Researcher: The target is a nuclear transport factor 2 family protein from Streptomyces, with this sequence: MSKTVGDNAPFGANSPFFRIVKEGLDGLVDGEDYFDLLAEDVLFEYVISVPGYPGRVEGRRQIIDLYSGYGDYMKLRSADNLRVHRDPRTAVVVLEYEVHGTSVQTGRPYDNRFVSIVTVKDRKVIHWRDYLDPVAVFDAAGWPQGRHS

The starting minibinder is: MEDLDFSPMTDEAILEFAQALSASSSKEERIRIAAEAYRAFLRYRRNNPGISPEKAQQLLNQISLFAGISGVKQKAIVAEAEAER

Computed backbone of the complex, before any changes:
Amino acid sequence: MSKTVGDNAPFGANSPFFRIVKEGLDGLVDGEDYFDLLAEDVLFEYVISVPGYPGRVEGRRQIIDLYSGYGDYMKLRSADNLRVHRDPRTAVVVLEYEVHGTSVQTGRPYDNRFVSIVTVKDRKVIHWRDYLDPVAVFDAAGWPQGRHS
Amino acid sequence: MEDLDFSPMTDEAILEFAQALSASSSKEERIRIAAEAYRAFLRYRRNNPGISPEKAQQLLNQISLFAGISGVKQKAIVAEAEAER
Repeated sequence: MSKTVGDNAPFGANSPFFRIVKEGLDGLVDGEDYFDLLAEDVLFEYVISVPGYPGRVEGRRQIIDLYSGYGDYMKLRSADNLRVHRDPRTAVVVLEYEVHGTSVQTGRPYDNRFVSIVTVKDRKVIHWRDYLDPVAVFDAAGWPQGRHS
Repeated sequence: MEDLDFSPMTDEAILEFAQALSASSSKEERIRIAAEAYRAFLRYRRNNPGISPEKAQQLLNQISLFAGISGVKQKAIVAEAEAER
């Protein structure tokens, strides 16, 4: 797989991930793609995640860089089962949702469930905390080999 | 990255590779780590000529996936692996 799809394609205006996030944050944020929703100094935390992910990433540019090759590894088809919990006393929104796709390298399905705890300020995301199912990623990778042999 | 050895290509070696990527301090360091894993895979394949094509591809796919998760593109990995001694 030597051809590169544009860096923002899986997080672009038509991506299922952007659409479900924009729906969940309806009325709170402005942006034409996922990265455009983020404040320049946004903080990301990957609270329950997979080996290889950083635990903490500071800055929109750093997040763009982290996901710059994502479309070469994962093709997302859809996102669904959105549930939204808004705290009326703070700018915190909890998003529950699923993503569905296919690993480009392995051809295996990828079906994950997320909880994202999102803080909004001045129409931008300033803090994003992710909880995801690492087994879904392992299954998409076919790792560990001993379990999948 | 002189003290990393991915040569056995075991599940533990792959996990150590992923953990090394996570602990790295720069994108350049992540590229070097991934390149070493790729070189180790090539050595492993050469030293194990009886390995099935399917198993060999599975190992390569795992290296590529964890590197991609860390923000490292496969083109950079291959370029670094072919340039490094």

Modeller: All the structures and binding effects discussed here are computed predictions, not measurements.

Researcher: Does the variant with asparagine in place of both Thr10 and Leu59 outperform the starting binder?

Modeller: No, it is predicted to underperform. Thr10, in a loop, and Leu59, in helix 3, only graze the target's Gln145, so their contacts hardly explain the loss. The variant cannot be placed reliably on the target, and the start remains the running best.

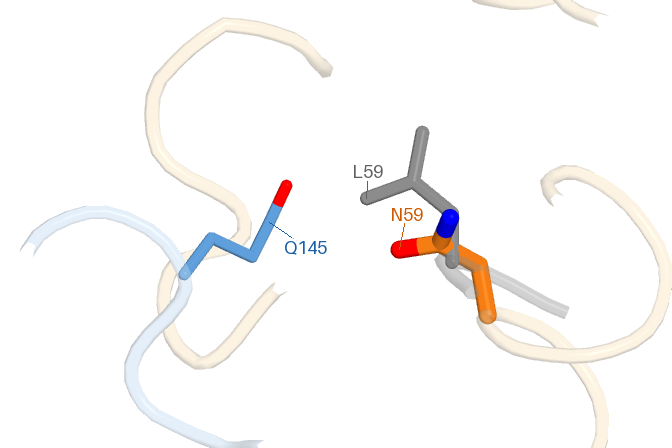
Asparagine (orange) in place of Leu59 (gray), overlaid on the starting pose, with target Gln145 in blue. Dashes in these pictures mark polar contacts in a single prediction; the text follows the consensus of the predictions, so the two can differ.

Researcher: How do leucine in place of Asp11 and tryptophan in place of Ile69 affect affinity?

Modeller: Predicted affinity decreases. Asp11, in helix 1, hydrogen-bonds to the target's Trp143 and Gln145, while Ile69, in helix 3, rests against target Val50 and Tyr53. Lost polar bonding or excess bulk could be responsible, but the new pose is uncertain and the swaps cannot be separated.

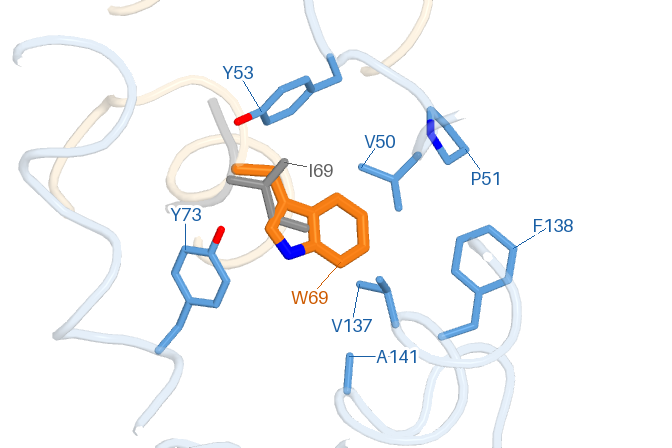
Tryptophan in place of Ile69, with target residues including Val50, Tyr53 and Tyr73.

Researcher: How does the binder compare with the running best given arginine in place of Gln58 and threonine in place of Ser64?

Modeller: It probably matches it, so neither helix 3 swap is kept. Position 58 loses its hydrogen bond to the target's Gly142 backbone, and position 64 still just brushes target Gln105. Binder Lys55 also releases target Gln145, while binder Ser70 gains contact with target Gly52, perhaps compensating.

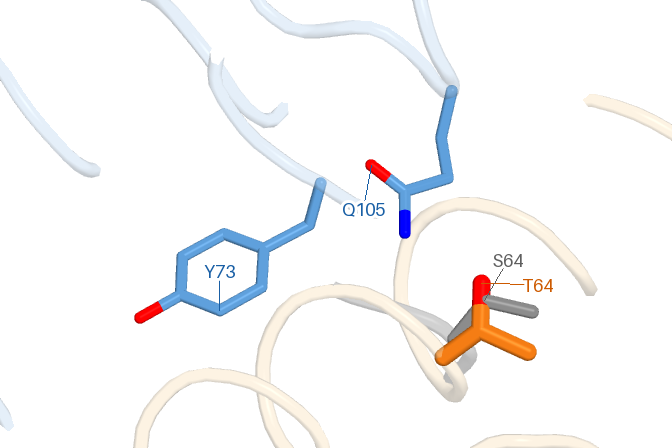
Threonine in place of Ser64, with target Tyr73 and Gln105.

Researcher: Briefly, what do proline in place of Asp11 and methionine in place of Leu65 do to binding?

Modeller: They are predicted to impair it. Proline has no side-chain group to bond with the target's Gln145, and methionine replaces a helix 3 leucine lying against target Ala141. No dependable pose emerges to show which matters.

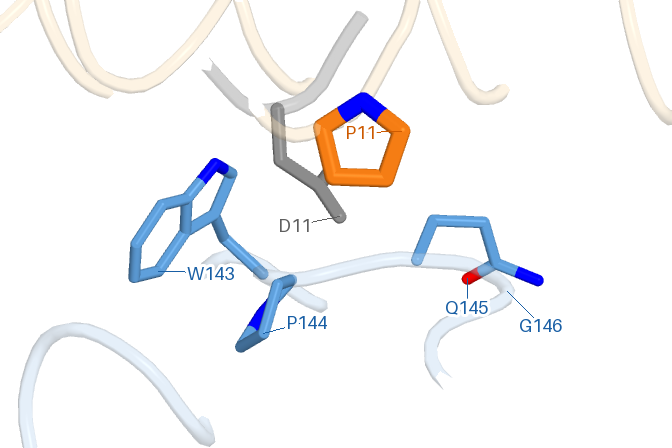
Proline in place of Asp11, with target Trp143, Pro144 and Gln145.

Researcher: Does binding rise with proline in place of Asp11 alone?

Modeller: No, predicted binding falls, again without a settled pose. Proline is therefore enough to hurt the starting design, possibly because this interface depends on the aspartate's hydrogen bonds to the target loop around Gln145.

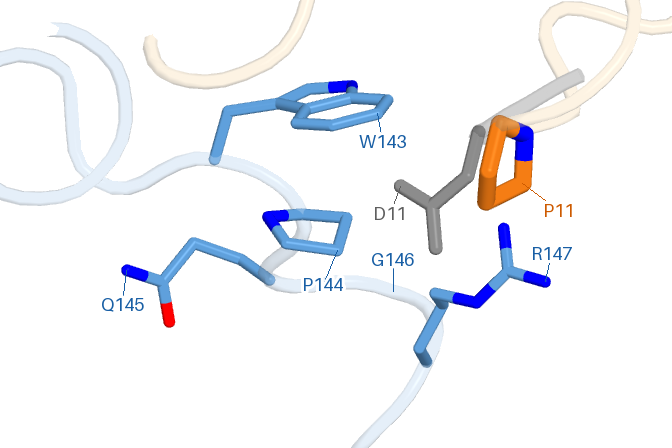
Proline in place of Asp11, beside the target loop from Trp143 to Arg147.

Researcher: Is it fair to say that aspartate in place of Asn61 beats the running best?

Modeller: No, predicted performance is on par. This helix 3 position still lies against the target's Gln105 and Thr106, but loses its hydrogen bond to the Gln105 backbone, as expected when an amide donor becomes a carboxylate. That bond seems dispensable here, and the running best is unchanged.

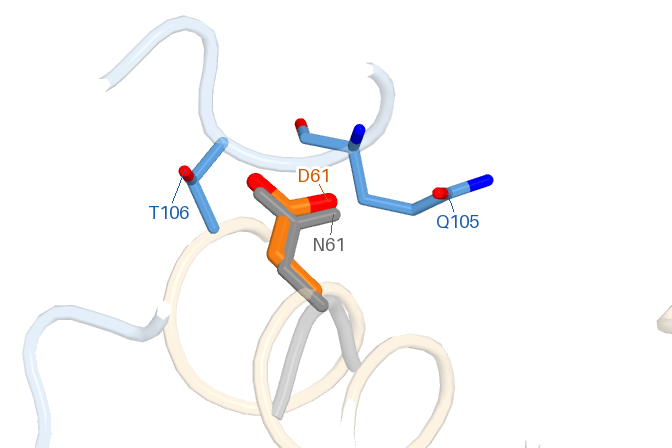
Aspartate in place of Asn61, with target Gln105 and Thr106.

Researcher: What happens to affinity with tyrosine in place of Asp11 and methionine in place of Ser64?

Modeller: It is predicted to decrease. Ser64 only skims the target's Tyr73 and Gln105, so replacing the well-connected aspartate with a bulky ring is the likelier cause. That is an inference, since the variant's contacts are unresolved.

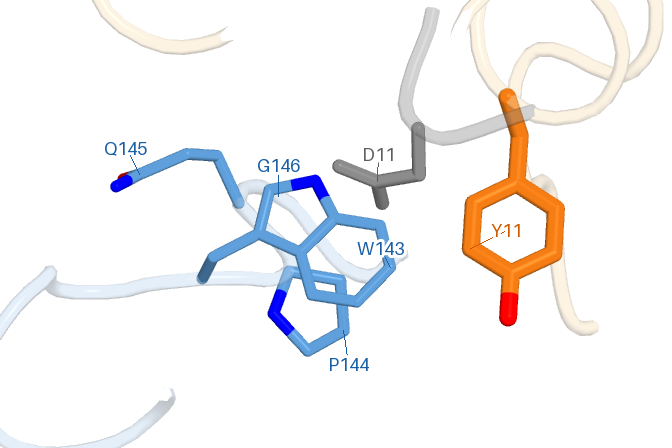
Tyrosine in place of Asp11, with target Trp143, Pro144 and Gln145.

Researcher: How does methionine in place of Asp11 compare with the running best?

Modeller: It probably underperforms. There is no trustworthy pose, but methionine is flexible and suits a helix, so its loss suggests that missing polar bonds to the target's Gln145 matter, beyond any problem of shape.

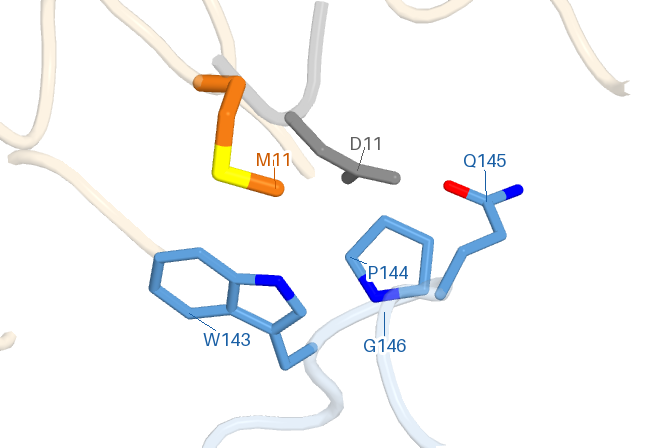
Methionine in place of Asp11, beside target Trp143 through Gly146.

Researcher: In short, how does binding respond to tryptophan in place of Ile14 and valine in place of Gln62?

Modeller: The pair impairs modelled binding. Ile14 in helix 1 and Gln62 in helix 3 both lean on the target's Trp143, and Gln62 also bonds to the backbone of target Gly142. Tryptophan may crowd that site, and valine's side chain cannot hydrogen-bond. With the pose uncertain, either could be at fault.

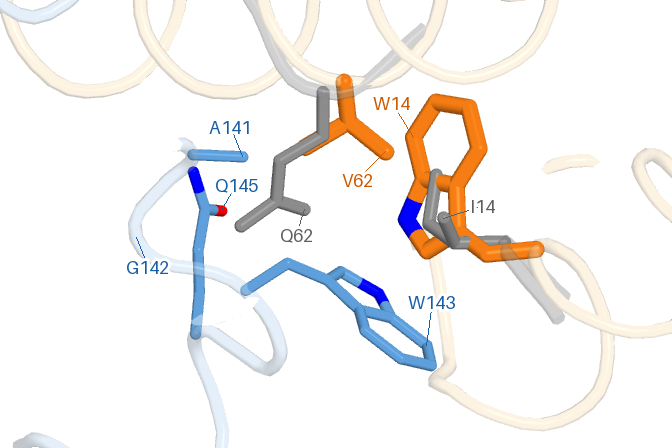
Valine in place of Gln62 and tryptophan in place of Ile14, with target Ala141, Gly142, Trp143 and Gln145.

Researcher: Does binding rise with isoleucine in place of Met9 and glutamate in place of Lys55?

Modeller: Yes, it is predicted to rise, and both swaps enter the running best. Before, Met9 in the loop scarcely reaches the target's Gln145, and Lys55 in helix 3 hydrogen-bonds to it. Now both positions engage target Arg147, Ile9 through its backbone and Glu55 through a salt bridge. Binder Thr10 also settles against target Arg147, His148 and Ser149. An acid plausibly suits that arginine better than a lysine does, though neither swap can be credited alone.

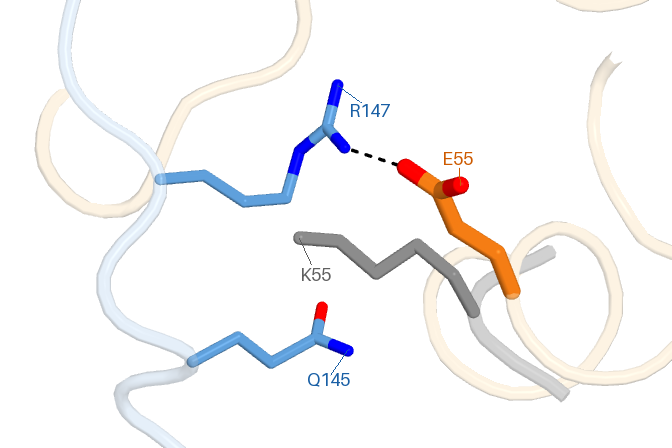
Glutamate in place of Lys55, with target Gln145 and Arg147.

Researcher: Does the variant with phenylalanine in place of Leu65 outperform that running best?

Modeller: Yes, it is predicted to, and the swap is kept. Leucine touches the target's Tyr73 and Ala141, whereas phenylalanine reaches Met74, Ser103, Val137, Ala140 and Ala141. The larger ring appears to fill this mostly hydrophobic patch better. The gain comes even though target Arg147 loses its salt bridge to binder Glu55, its hydrogen bond to binder Tyr44 and its contact with binder Thr10.

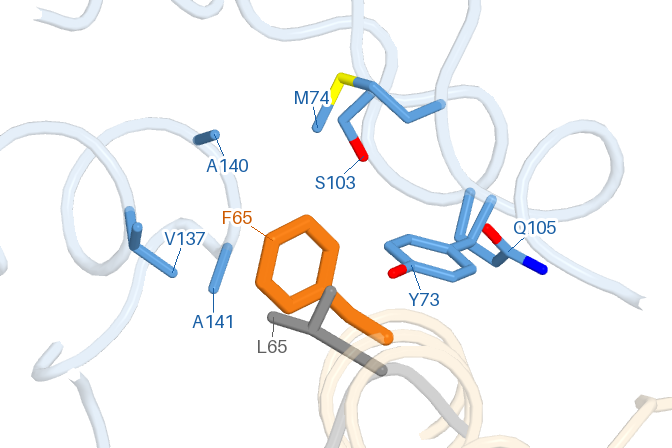
Phenylalanine in place of Leu65, with target residues including Met74, Ser103, Val137, Ala140 and Ala141.

Researcher: What is the effect on affinity of glutamate in place of Asp11 and arginine in place of Lys73?

Modeller: Predicted affinity drops sharply. Asp11 by now bonds along the target backbone from Gln145 to Arg147 and forms a salt bridge with that arginine. Lys73, in a binder loop, lies against target Ser68 and Gly69. Both swaps preserve charge, so side-chain length or shape may be the trouble, but no reliable pose shows where.

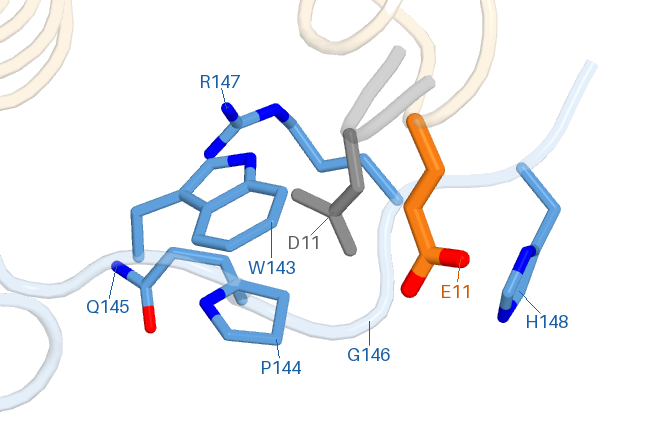
Glutamate in place of Asp11, overlaid on the earlier design's pose, with target Trp143 through His148.

Researcher: How does asparagine in place of Ser22 fare against the running best?

Modeller: It probably underperforms by a wide margin. Ser22, in helix 1, hydrogen-bonds to the backbone of the target's Gly52 and Tyr53. Asparagine still touches Gly52 but makes neither bond, and binder Ile69 loses contact with that glycine. The small hydroxyl seems to fit this loop in a way the longer amide cannot.

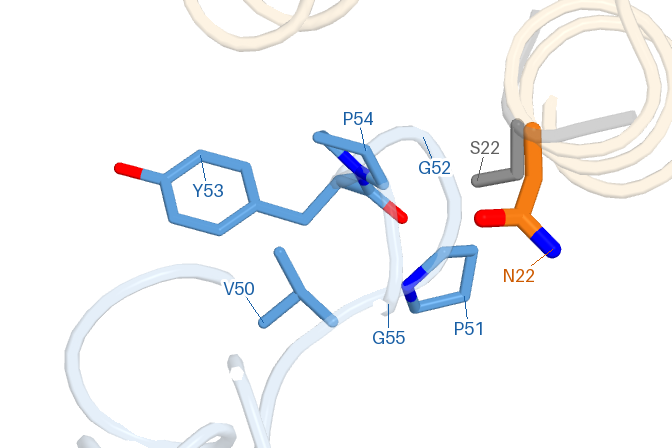
Asparagine in place of Ser22, beside the target loop from Val50 to Gly55.

Researcher: Briefly, what do proline in place of Asp11 and lysine in place of Gln74 mean for binding?

Modeller: They are predicted to improve it, and both are carried forward. Pro11 keeps the backbone hydrogen bond to the target's Trp143 and the contact with Pro144, but gives up the bonds to Gln145 through Arg147. In helix 4, Gln74 bonds to target Gln105, whereas Lys74 finds no lasting partner. Binder Gln19 gains contact with target Pro51, while binder Ser22 and Lys73 lose some packing.

These contacts do not explain the gain. Proline hurts the starting design, so either the swaps kept since make it acceptable or Lys74 outweighs its cost.

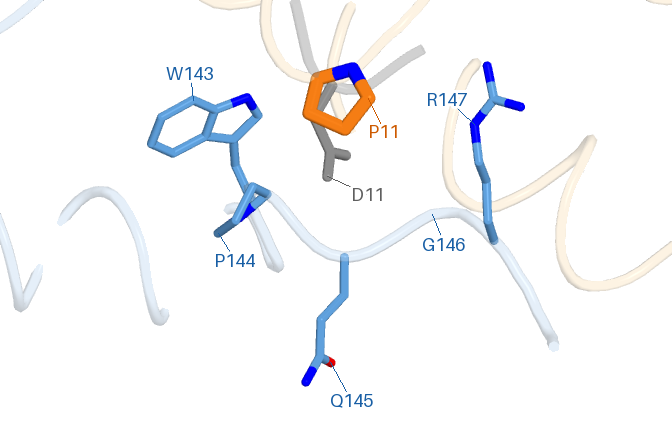
Proline in place of Asp11, with target Trp143 through Arg147.

Researcher: Does binding rise with valine in place of Tyr44 and aspartate in place of Asn61?

Modeller: No, it is predicted to fall steeply. Valine in helix 2 loses the tyrosine's hydrogen bond to the target's Arg147. Asp61 loses the bond to the backbone of target Gln105 and hardly reaches that residue, and binder Phe65 slips off target Ser103. Aspartate alone is neutral in the starting design, which casts suspicion on valine, although the surrounding sequence now differs.

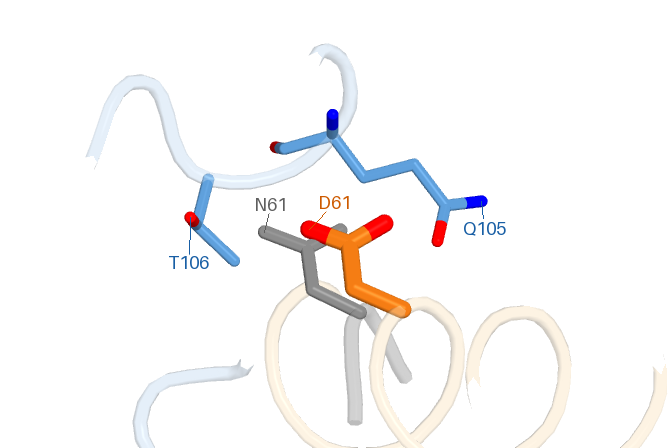
Aspartate in place of Asn61, beside target Gln105 and Thr106.

Researcher: Is it fair to say that tryptophan in place of Leu15 outperforms the running best?

Modeller: No, it is predicted to underperform. Either side chain reaches from helix 1 to the target's Pro51 and Trp143, and binder Lys27 even gains packing against target Asp65. The contacts leave the loss unexplained, though the larger ring may fit less comfortably.

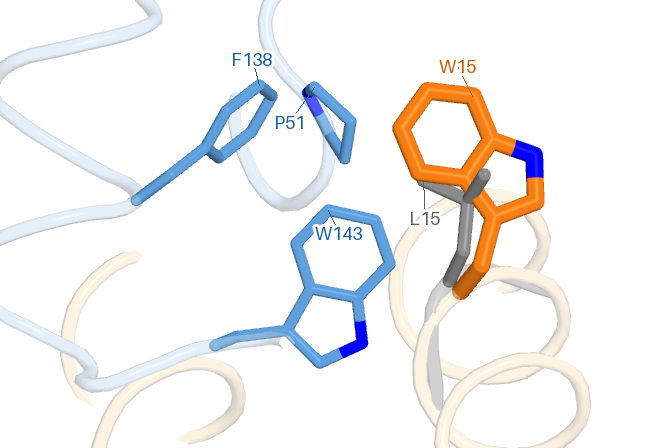
Tryptophan in place of Leu15, with target Pro51, Phe138 and Trp143.

Researcher: Which design ranks best overall?

Modeller: The one carrying Ile9, Pro11, Glu55, Phe65 and Lys74. It is predicted to bind far better than the start, with a confidently modelled interface. Its sequence is: MEDLDFSPITPEAILEFAQALSASSSKEERIRIAAEAYRAFLRYRRNNPGISPEEAQQLLNQISFFAGISGVKKKAIVAEAEAER

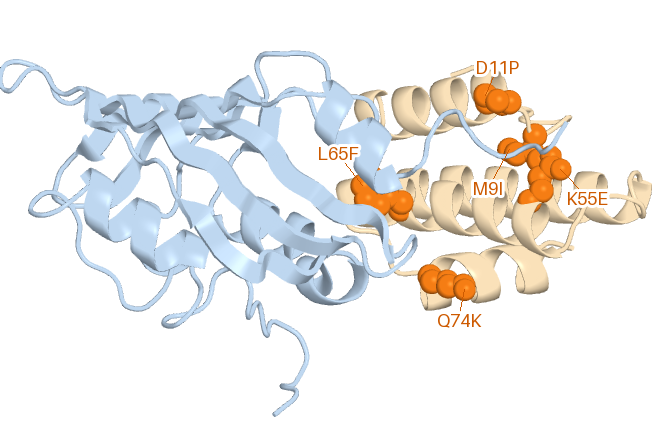
The whole final complex, with the target pale blue, the binder pale orange and the side chains that differ from the start as orange spheres.

Researcher: What does this target want from a binder?

Modeller: The predictions favor well-fitted hydrophobic packing, supported by hydrogen bonds to the backbone of the target's loops. Binder position 65 prefers phenylalanine to leucine against the target patch around Met74, Val137 and Ala141. Binder Ile14, Leu15, Gln62 and Phe66 gather around target Trp143, and binder Ile69 rests on target Tyr53. Extra bulk is no general remedy, since variants with tryptophan at 14, 15 or 69 all rank lower, although only the swap at 15 is isolated.

Among polar positions, the predictions most clearly favor serine over asparagine at 22, for bonding to target Gly52 and Tyr53. With less certainty, because the swaps are paired, they favor glutamine at 62, and glutamate at 55 and tyrosine at 44 facing target Arg147.

Position 11 depends on context. Aspartate ranks best in the starting design, and proline comes out ahead only alongside Ile9, Glu55, Phe65 and Lys74, so avoid assuming that a swap's predicted effect transfers from one design to another.